# Side-chain swaps in a minibinder against a bacterial PEGA domain-containing protein

The target is a PEGA domain-containing protein from bacteria.

Target sequence: MKKVGFWEKFDKKWDATHQSTLVVQGDNSLVDSISAYKLYINGNIHATGARFAHLAPSNSFYIRLKAGVYSVVLREYEVRKPDRIESNTLHIEIHDREQITIRAAWRGRQLSLSFDHAI

Starting binder sequence: SSDEEKFMMLAYQFKMDGEKAKEAFVEAAKAGVKGDKEKMAELLKKFINLTEDQIEIIFNLVKQFAPEFLEEYQ

Backbone model:
């Protein structure tokens, strides 16, 4: 019988249960930055987040989620100074098979998450 | 369940971080299922910052939910 690896089983279950999408779109202020960024989603265990690092022109992540309510925070991360600036917390509600776009940008010295468009 | 989603989201974070992070997560999951919290934490800390409280939460999530993904079909 064929062995089925960890990630093959994970992906199958993920795809079956996560049909909505969060798009995090960084603007030029993030693209031009030498910093890396991590996205935290429902940070109740402080480690639940997607890494969102851009040192190249690509500035969007697509994160598949299931329908639900989420708290989202973006944190600036530097190799030598990991204790850096956090954004505001953005509260989102995603419906089944919905795509929501949020924007990440520097506004002066503040890292900002905001809605781009109404759904 | 909410705890299952927390596990799934944590695993997804490592998947998105690339092949080294994916390999580390599997090894961390194996360690955690065997009860080796310290080895699990060591492997995860290469990729994310963790407090002792977070390590305890993740250890319990791994023990509960990781076995499903570590089983092999024979």
């Amino acid at each position: 019988m064929k062995k089925v690896g960890f990630w093959e089983k994970f992906d199958k279950k993920w795809d079956a249960t996560h049909q909505s999408t969060l798009v995090v779109q960084g603007d030029n202020s993030l693209v031009d930055s030498i910093s890396a960024y991590k996205l935290y989603i429902n940070g109740n265990i402080h480690a639940t987040g997607a890494r969102f690092a851009h040192l190249a022109p690509s500035n969007s992540f697509y994160i598949r989620l299931k329908a639900g309510v989420y708290s989202v925070v973006l944190r600036e991360y530097e190799v030598r100074k990991p204790d850096r600036i956090e954004s505001n917390t953005l509260h989102i509600e995603i419906h089944d098979r919905e795509q929501i776009t949020i924007r990440a940008a520097w506004r002066g010295r503040q890292l900002s998450l905001s809605f781009d468009h109404a759904i | 369940s909410s705890d299952e989603e927390k596990f799934m989201m944590l695993a997804y974070q490592f998947k998105m971080d690339g092949e080294k992070a994916k390999e580390a997560f599997v090894e961390a999951a194996k360690a955690g299922v065997k009860g080796d919290k310290e080895k699990m934490a060591e492997l995860l800390k290469k990729f994310i910052n963790l407090t002792e409280d977070q390590i305890e939460i993740i250890f319990n999530l791994v023990k509960q939910f990781a076995p499903e993904f570590l089983e092999e079909y024979q």

All structures and binding outcomes described here come from computation, and none has been measured.

## The binder's ends and the target's lysines

The first mutant changes binder glutamate 4 to tyrosine, and predicted binding is essentially unchanged. Glu4, in the binder's first helix, forms a salt bridge with target Lys13, whereas the tyrosine packs against that lysine. Neither this exchange nor new contacts from binder Tyr12 and Met16 to target His46 bring a net gain, so the starting design remains the running best.

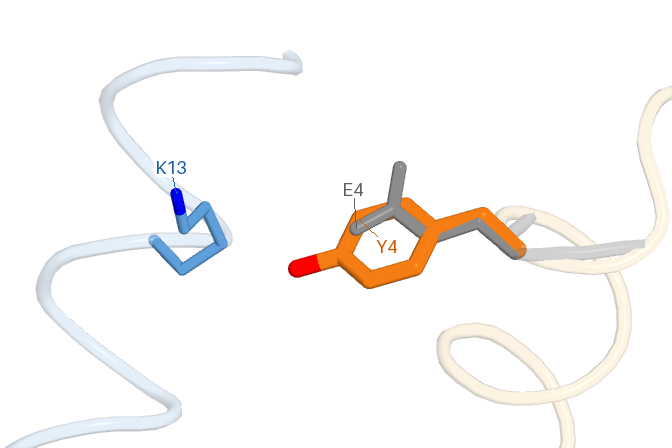
Glutamate 4 to tyrosine beside target Lys13, with the old binder laid onto the new pose; in the close-ups, old side chains are gray, new ones orange and target residues blue. The close-ups each come from a single predicted structure, whose polar contacts are dashed; only those that persist from model to model count as bonds in the text.

Swapping glutamine 74 to arginine, at the binder's C terminus, leaves the prediction about level. The glutamine only grazes target Met1, and the longer arginine packs against it. A contact between chain ends, which are often mobile, may be worth little, and Gln74 stays.

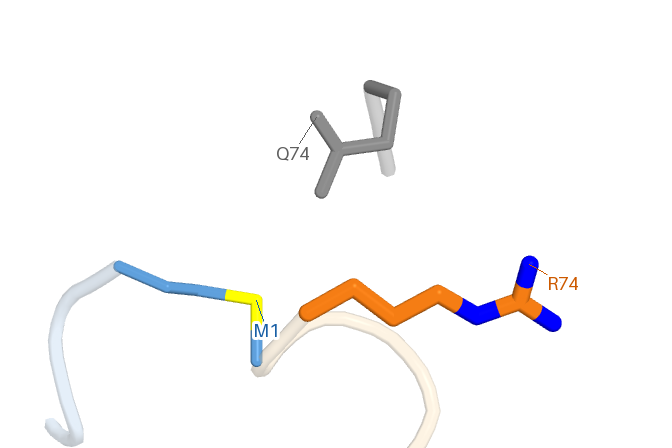
Glutamine 74 to arginine near target Met1, with the old binder laid onto the new pose.

With glutamate 68 to aspartate, in the binder's fourth helix, predicted binding again holds steady. The shorter side chain gives up a salt bridge to target Lys13, while the residue's backbone forms a hydrogen bond to target Lys9. The swap is not carried forward.

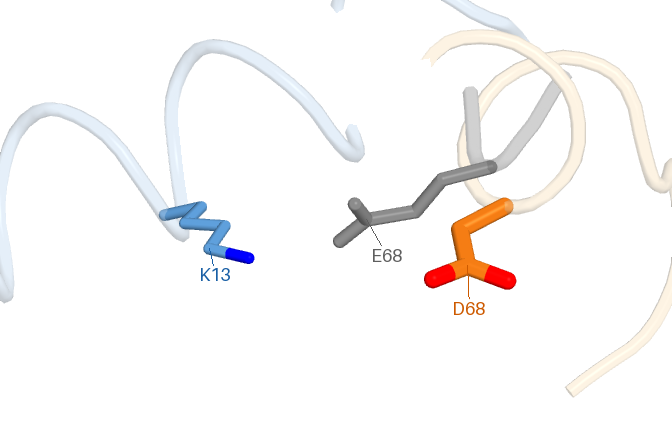
Glutamate 68 to aspartate, shown with target Lys13.

## Contacts around the target's Phe6 and Trp7

Lysine 22 to phenylalanine, in the binder's second helix, yields a poorer predicted binder. Lys22 packs against target Trp7 and hydrogen-bonds to it through its own backbone. The phenylalanine still touches Trp7, but the bond is gone and the binder adopts a different pose. Since a side-chain swap leaves the backbone atoms intact, the ring probably disturbs how the helix sits against the tryptophan.

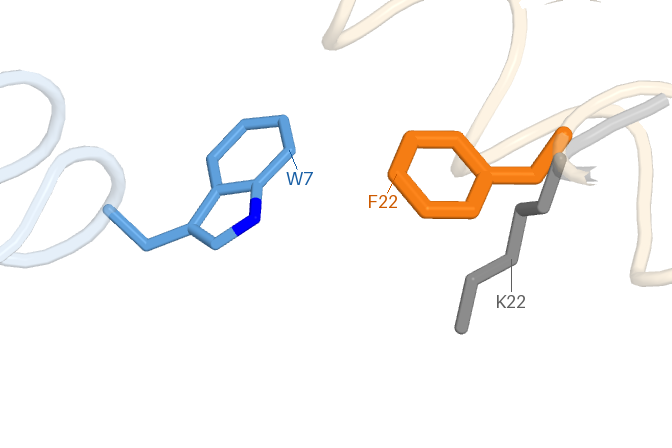
Lysine 22 to phenylalanine beside target Trp7, with the old binder laid onto the new pose.

Changing binder glutamate 68 to alanine makes no clear difference in silico. The salt bridge to target Lys13 disappears, and the methyl group scarcely reaches target Lys9. Taken with the aspartate mutant, this suggests that the bridge is dispensable, perhaps because exposed charges are already well solvated by water. The running best keeps Glu68.

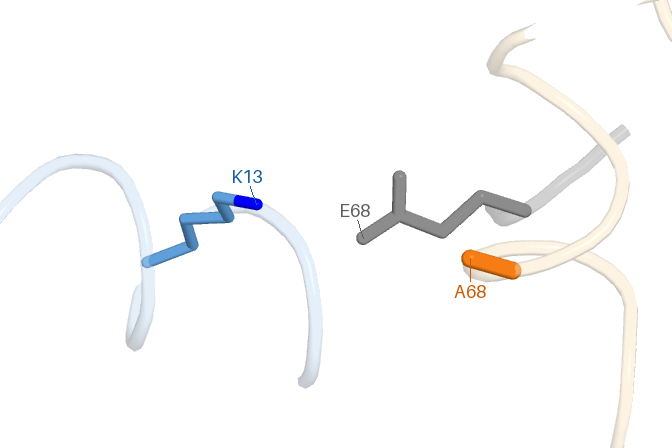
Glutamate 68 to alanine, shown with target Lys13.

The mutant with tyrosine 73 to phenylalanine, in the binder's C-terminal loop, comes out ahead in the prediction. Tyr73 packs on target Val4, while the phenylalanine lies against target Met1 and Lys3. Without its hydroxyl, the ring may settle more easily on the nonpolar parts of these side chains. Some packing is lost elsewhere, including that of binder Met9 on target Leu65 and binder Glu72 on target Lys3, so the gain seems to reflect fit more than extent of contact. This mutant becomes the running best, and Phe73 is carried forward.

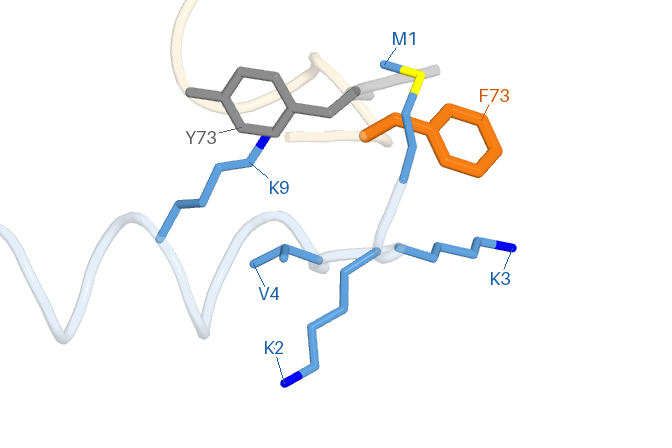
Tyrosine 73 to phenylalanine among target Met1, Lys2, Lys3, Val4 and Lys9.

Binder lysine 22 to isoleucine falls far behind the running best in the prediction. The complex can no longer be modelled with confidence, so there are no reliable contacts to compare with the lysine's packing and backbone bond at target Trp7. Isoleucine branches close to the backbone and might crowd that arrangement.

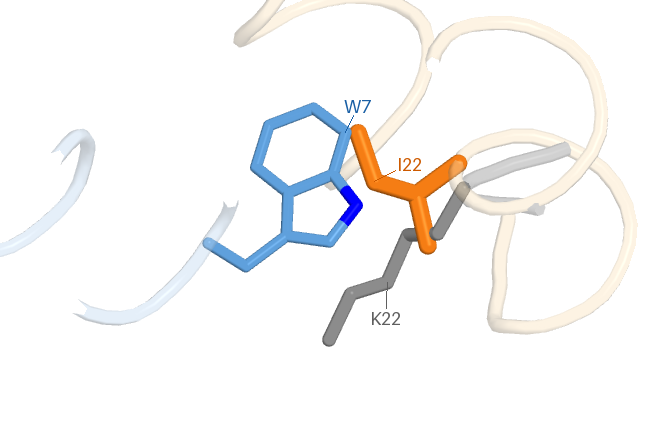
Lysine 22 to isoleucine near target Trp7, with the mutant laid onto the earlier design's pose.

Predicted binding is also sharply reduced by lysine 22 to leucine, and again no dependable placement of the binder emerges. Leucine suits helices and branches farther out, so branching next to the backbone cannot be the whole explanation. A hydrophobic side chain alone does not appear to replace what the lysine provides beside target Trp7.

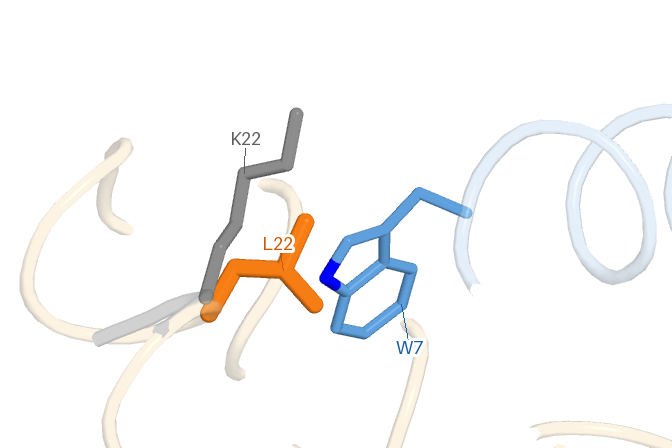
Lysine 22 to leucine near target Trp7, with the mutant laid onto the earlier design's pose.

One turn along the binder's second helix, valine 26 to alanine performs about as well as the running best in silico. Val26 touches target Phe6 and Trp7. The alanine retains only Phe6, which binder Ala29 now also reaches, and backbone hydrogen bonds from the binder's tail to target Lys9 and Val4 are lost. The interface appears able to adjust around a smaller residue here, but without benefit, and Val26 stays.

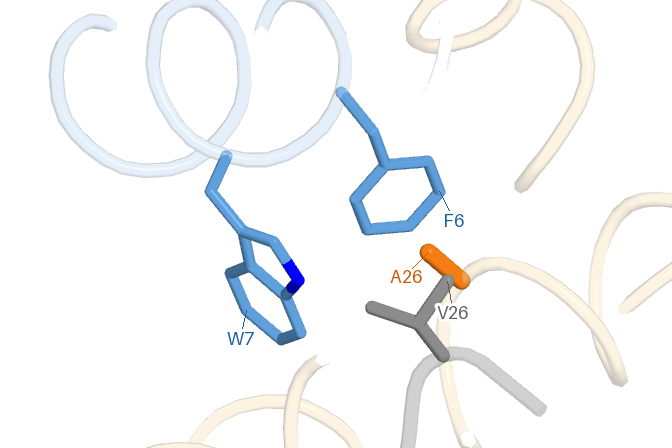
Valine 26 to alanine beside target Phe6 and Trp7.

Binder lysine 22 to tyrosine is far inferior by the score. The tyrosine packs on target Trp7 and forms a hydrogen bond with it, but the original backbone bond is lost and the pose shifts. Binder Phe7 and Met8 gain contact with target Phe6, while Met8 leaves target Trp14 and binder Glu5 loses its hold on target His18 and Lys66. Plausible local contacts thus seem to come at the expense of the first helix's placement.

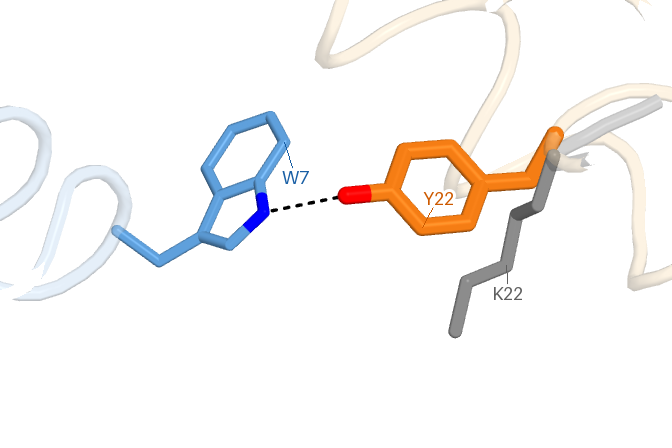
Lysine 22 to tyrosine beside target Trp7, with the old binder laid onto the new pose.

Swapping phenylalanine 25 to leucine, also in the binder's second helix, greatly reduces predicted binding. Phe25 packs against both target Phe6 and Trp7, and with leucine the binding pose becomes uncertain. The smaller, nonplanar side chain probably cannot supply the broad face that these aromatic residues favor, although an effect on the binder's own fold is also possible.

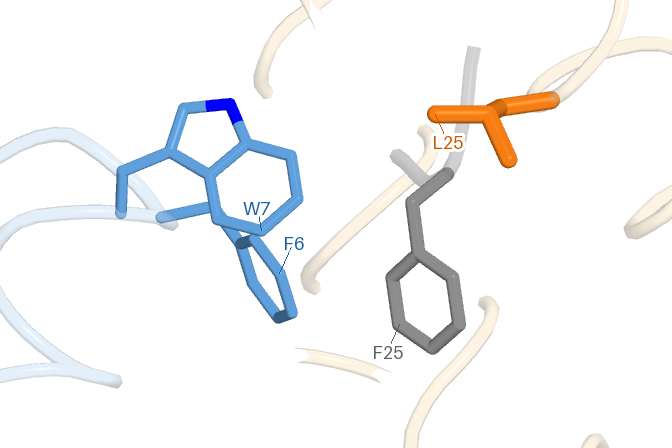
Phenylalanine 25 to leucine, shown with target Phe6 and Trp7.

## Along the target helix and its flanking residues

In the binder's first helix, tyrosine 12 to glutamate underperforms in silico. Tyr12 packs on target Phe10, Trp14 and Ile63, and the glutamate keeps Phe10 and Trp14 but no longer reaches Ile63. Binder Glu72 regains its packing on target Lys3. A likely difficulty is the carboxylate, which sits beside aromatic rings with no salt bridge to offset the cost of shedding water.

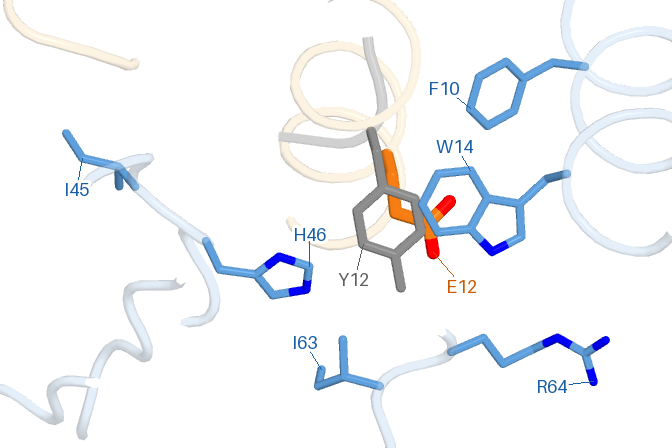
Tyrosine 12 to glutamate among target Phe10, Trp14, Ile45, His46, Ile63 and Arg64.

For binder lysine 15 to arginine, in the same helix, predicted binding is about the same. Both side chains pack on target Trp7 and form a salt bridge with target Asp11, and the arginine adds packing on Asp11 and target Phe10. Either long, positive residue seems to meet the needs of this site, and Lys15 is retained.

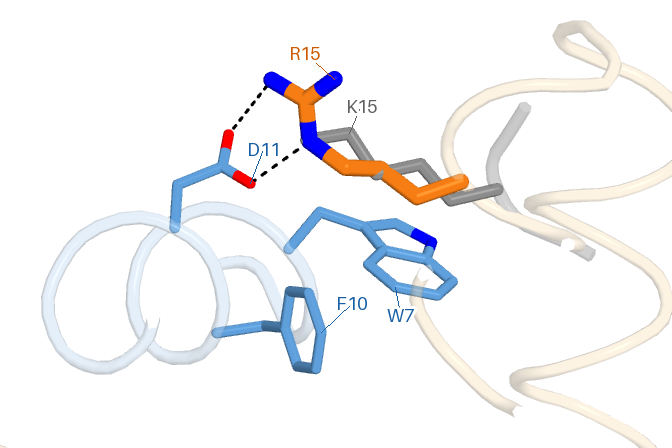
Lysine 15 to arginine beside target Trp7, Phe10 and Asp11.

Leucine 70 to glutamine, in the binder's fourth helix, is neither ahead nor behind in the prediction. Both residues pack on target Phe6, so this contact tolerates a polar side chain. Binder Phe7 also reaches Phe6 and binder Tyr12 bonds to the backbone of target His46, while the tail loses backbone bonds to target Lys9 and Val4. The running best keeps Leu70.

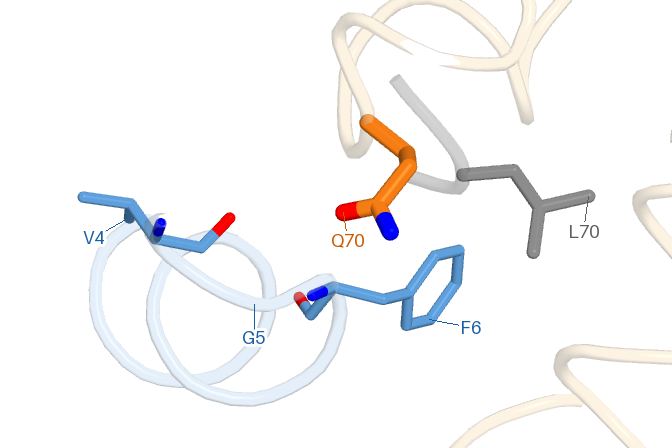
Leucine 70 to glutamine near target Val4, Gly5 and Phe6.

Binder lysine 22 to tryptophan gives a much poorer predicted binder, with no trustworthy pose to succeed the lysine's contacts at target Trp7. Every replacement tried here is branched or aromatic, and every one is uncharged. The lysine's slender, flexible chain may be what lets the backbone approach Trp7, but these mutants cannot separate shape from charge.

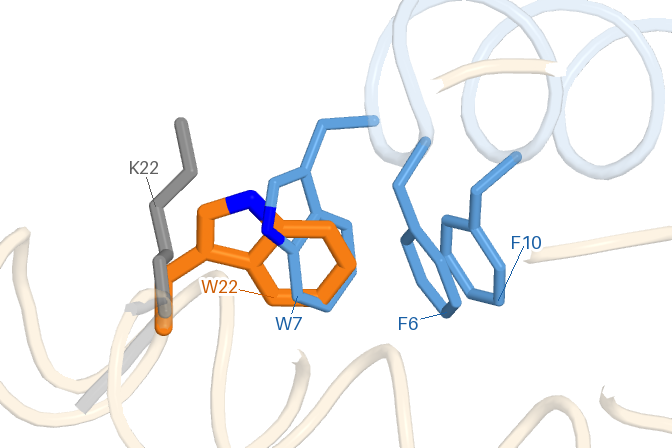
Lysine 22 to tryptophan near target Phe6, Trp7 and Phe10, with the mutant laid onto the earlier design's pose.

Near the start of the binder's first helix, glutamate 5 to methionine comes out behind in the prediction. Glu5 hydrogen-bonds to target His18 and both packs against and forms a salt bridge with target Lys66. Methionine merely packs on His18, and the backbone bond from binder Phe69 to target Lys9 also disappears. The carboxylate probably helps to anchor this end of the helix between the target's polar loop residues.

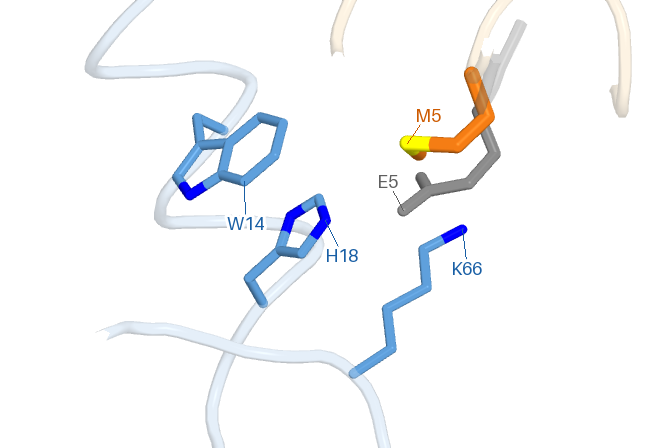
Glutamate 5 to methionine beside target Trp14, His18 and Lys66.

Binder tyrosine 12 to lysine outperforms the running best in silico. The lysine keeps the packing on target Phe10 and Trp14 and trades target Ile63 for His46, while binder Met16 gains contact with target Ile45. Both lysine and glutamate give up Ile63, so that loss alone cannot explain the glutamate's poorer showing. Lysine offers a longer hydrocarbon chain and a positive charge, both compatible with aromatic rings, and its flexibility may let the helix approach the target strand. Lys12 is carried forward.

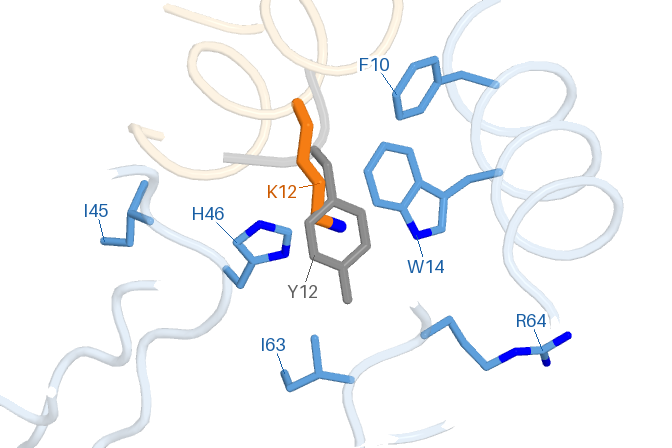
Tyrosine 12 to lysine among target Phe10, Trp14, Ile45, His46, Ile63 and Arg64.

## The interface as a whole

The best design overall combines tyrosine 73 to phenylalanine with tyrosine 12 to lysine. It is a far better predicted binder than the starting design, and its interface is modelled with confidence.

Final binder sequence: SSDEEKFMMLAKQFKMDGEKAKEAFVEAAKAGVKGDKEKMAELLKKFINLTEDQIEIIFNLVKQFAPEFLEEFQ

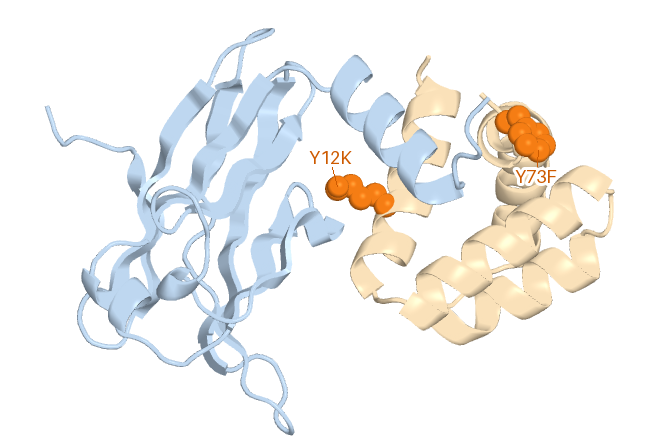
The whole final complex, with the target pale blue, the binder pale orange and the side chains that differ from the start as orange spheres.

The predictions favor a binder that covers the target's aromatic Phe6, Trp7, Phe10 and Trp14. Binder Phe25 and Lys22 are the most sensitive positions tested: the former is best left aromatic, and the latter as a lysine that packs on Trp7 while its backbone bonds to it. Binder Met8, Ala11 and Phe69 also cover this surface, and Met9, Gln13 and Met16 reach the target strand from Asn44 to Ala47, but none of these is tested by a swap.

Around that core, the predictions favor lysine at binder position 12 against target Phe10, Trp14 and His46, and phenylalanine at 73 against target Lys3. Glutamate suits position 5, facing target His18 and Lys66, and either lysine or arginine suits position 15, facing target Asp11. Binder positions 4, 26, 68, 70 and 74 tolerate the swaps tried, and either salt bridge to target Lys13 can be given up on its own. The changes to avoid are branched or aromatic residues at binder position 22, leucine at 25, glutamate at 12 and the loss of polar contacts at 5.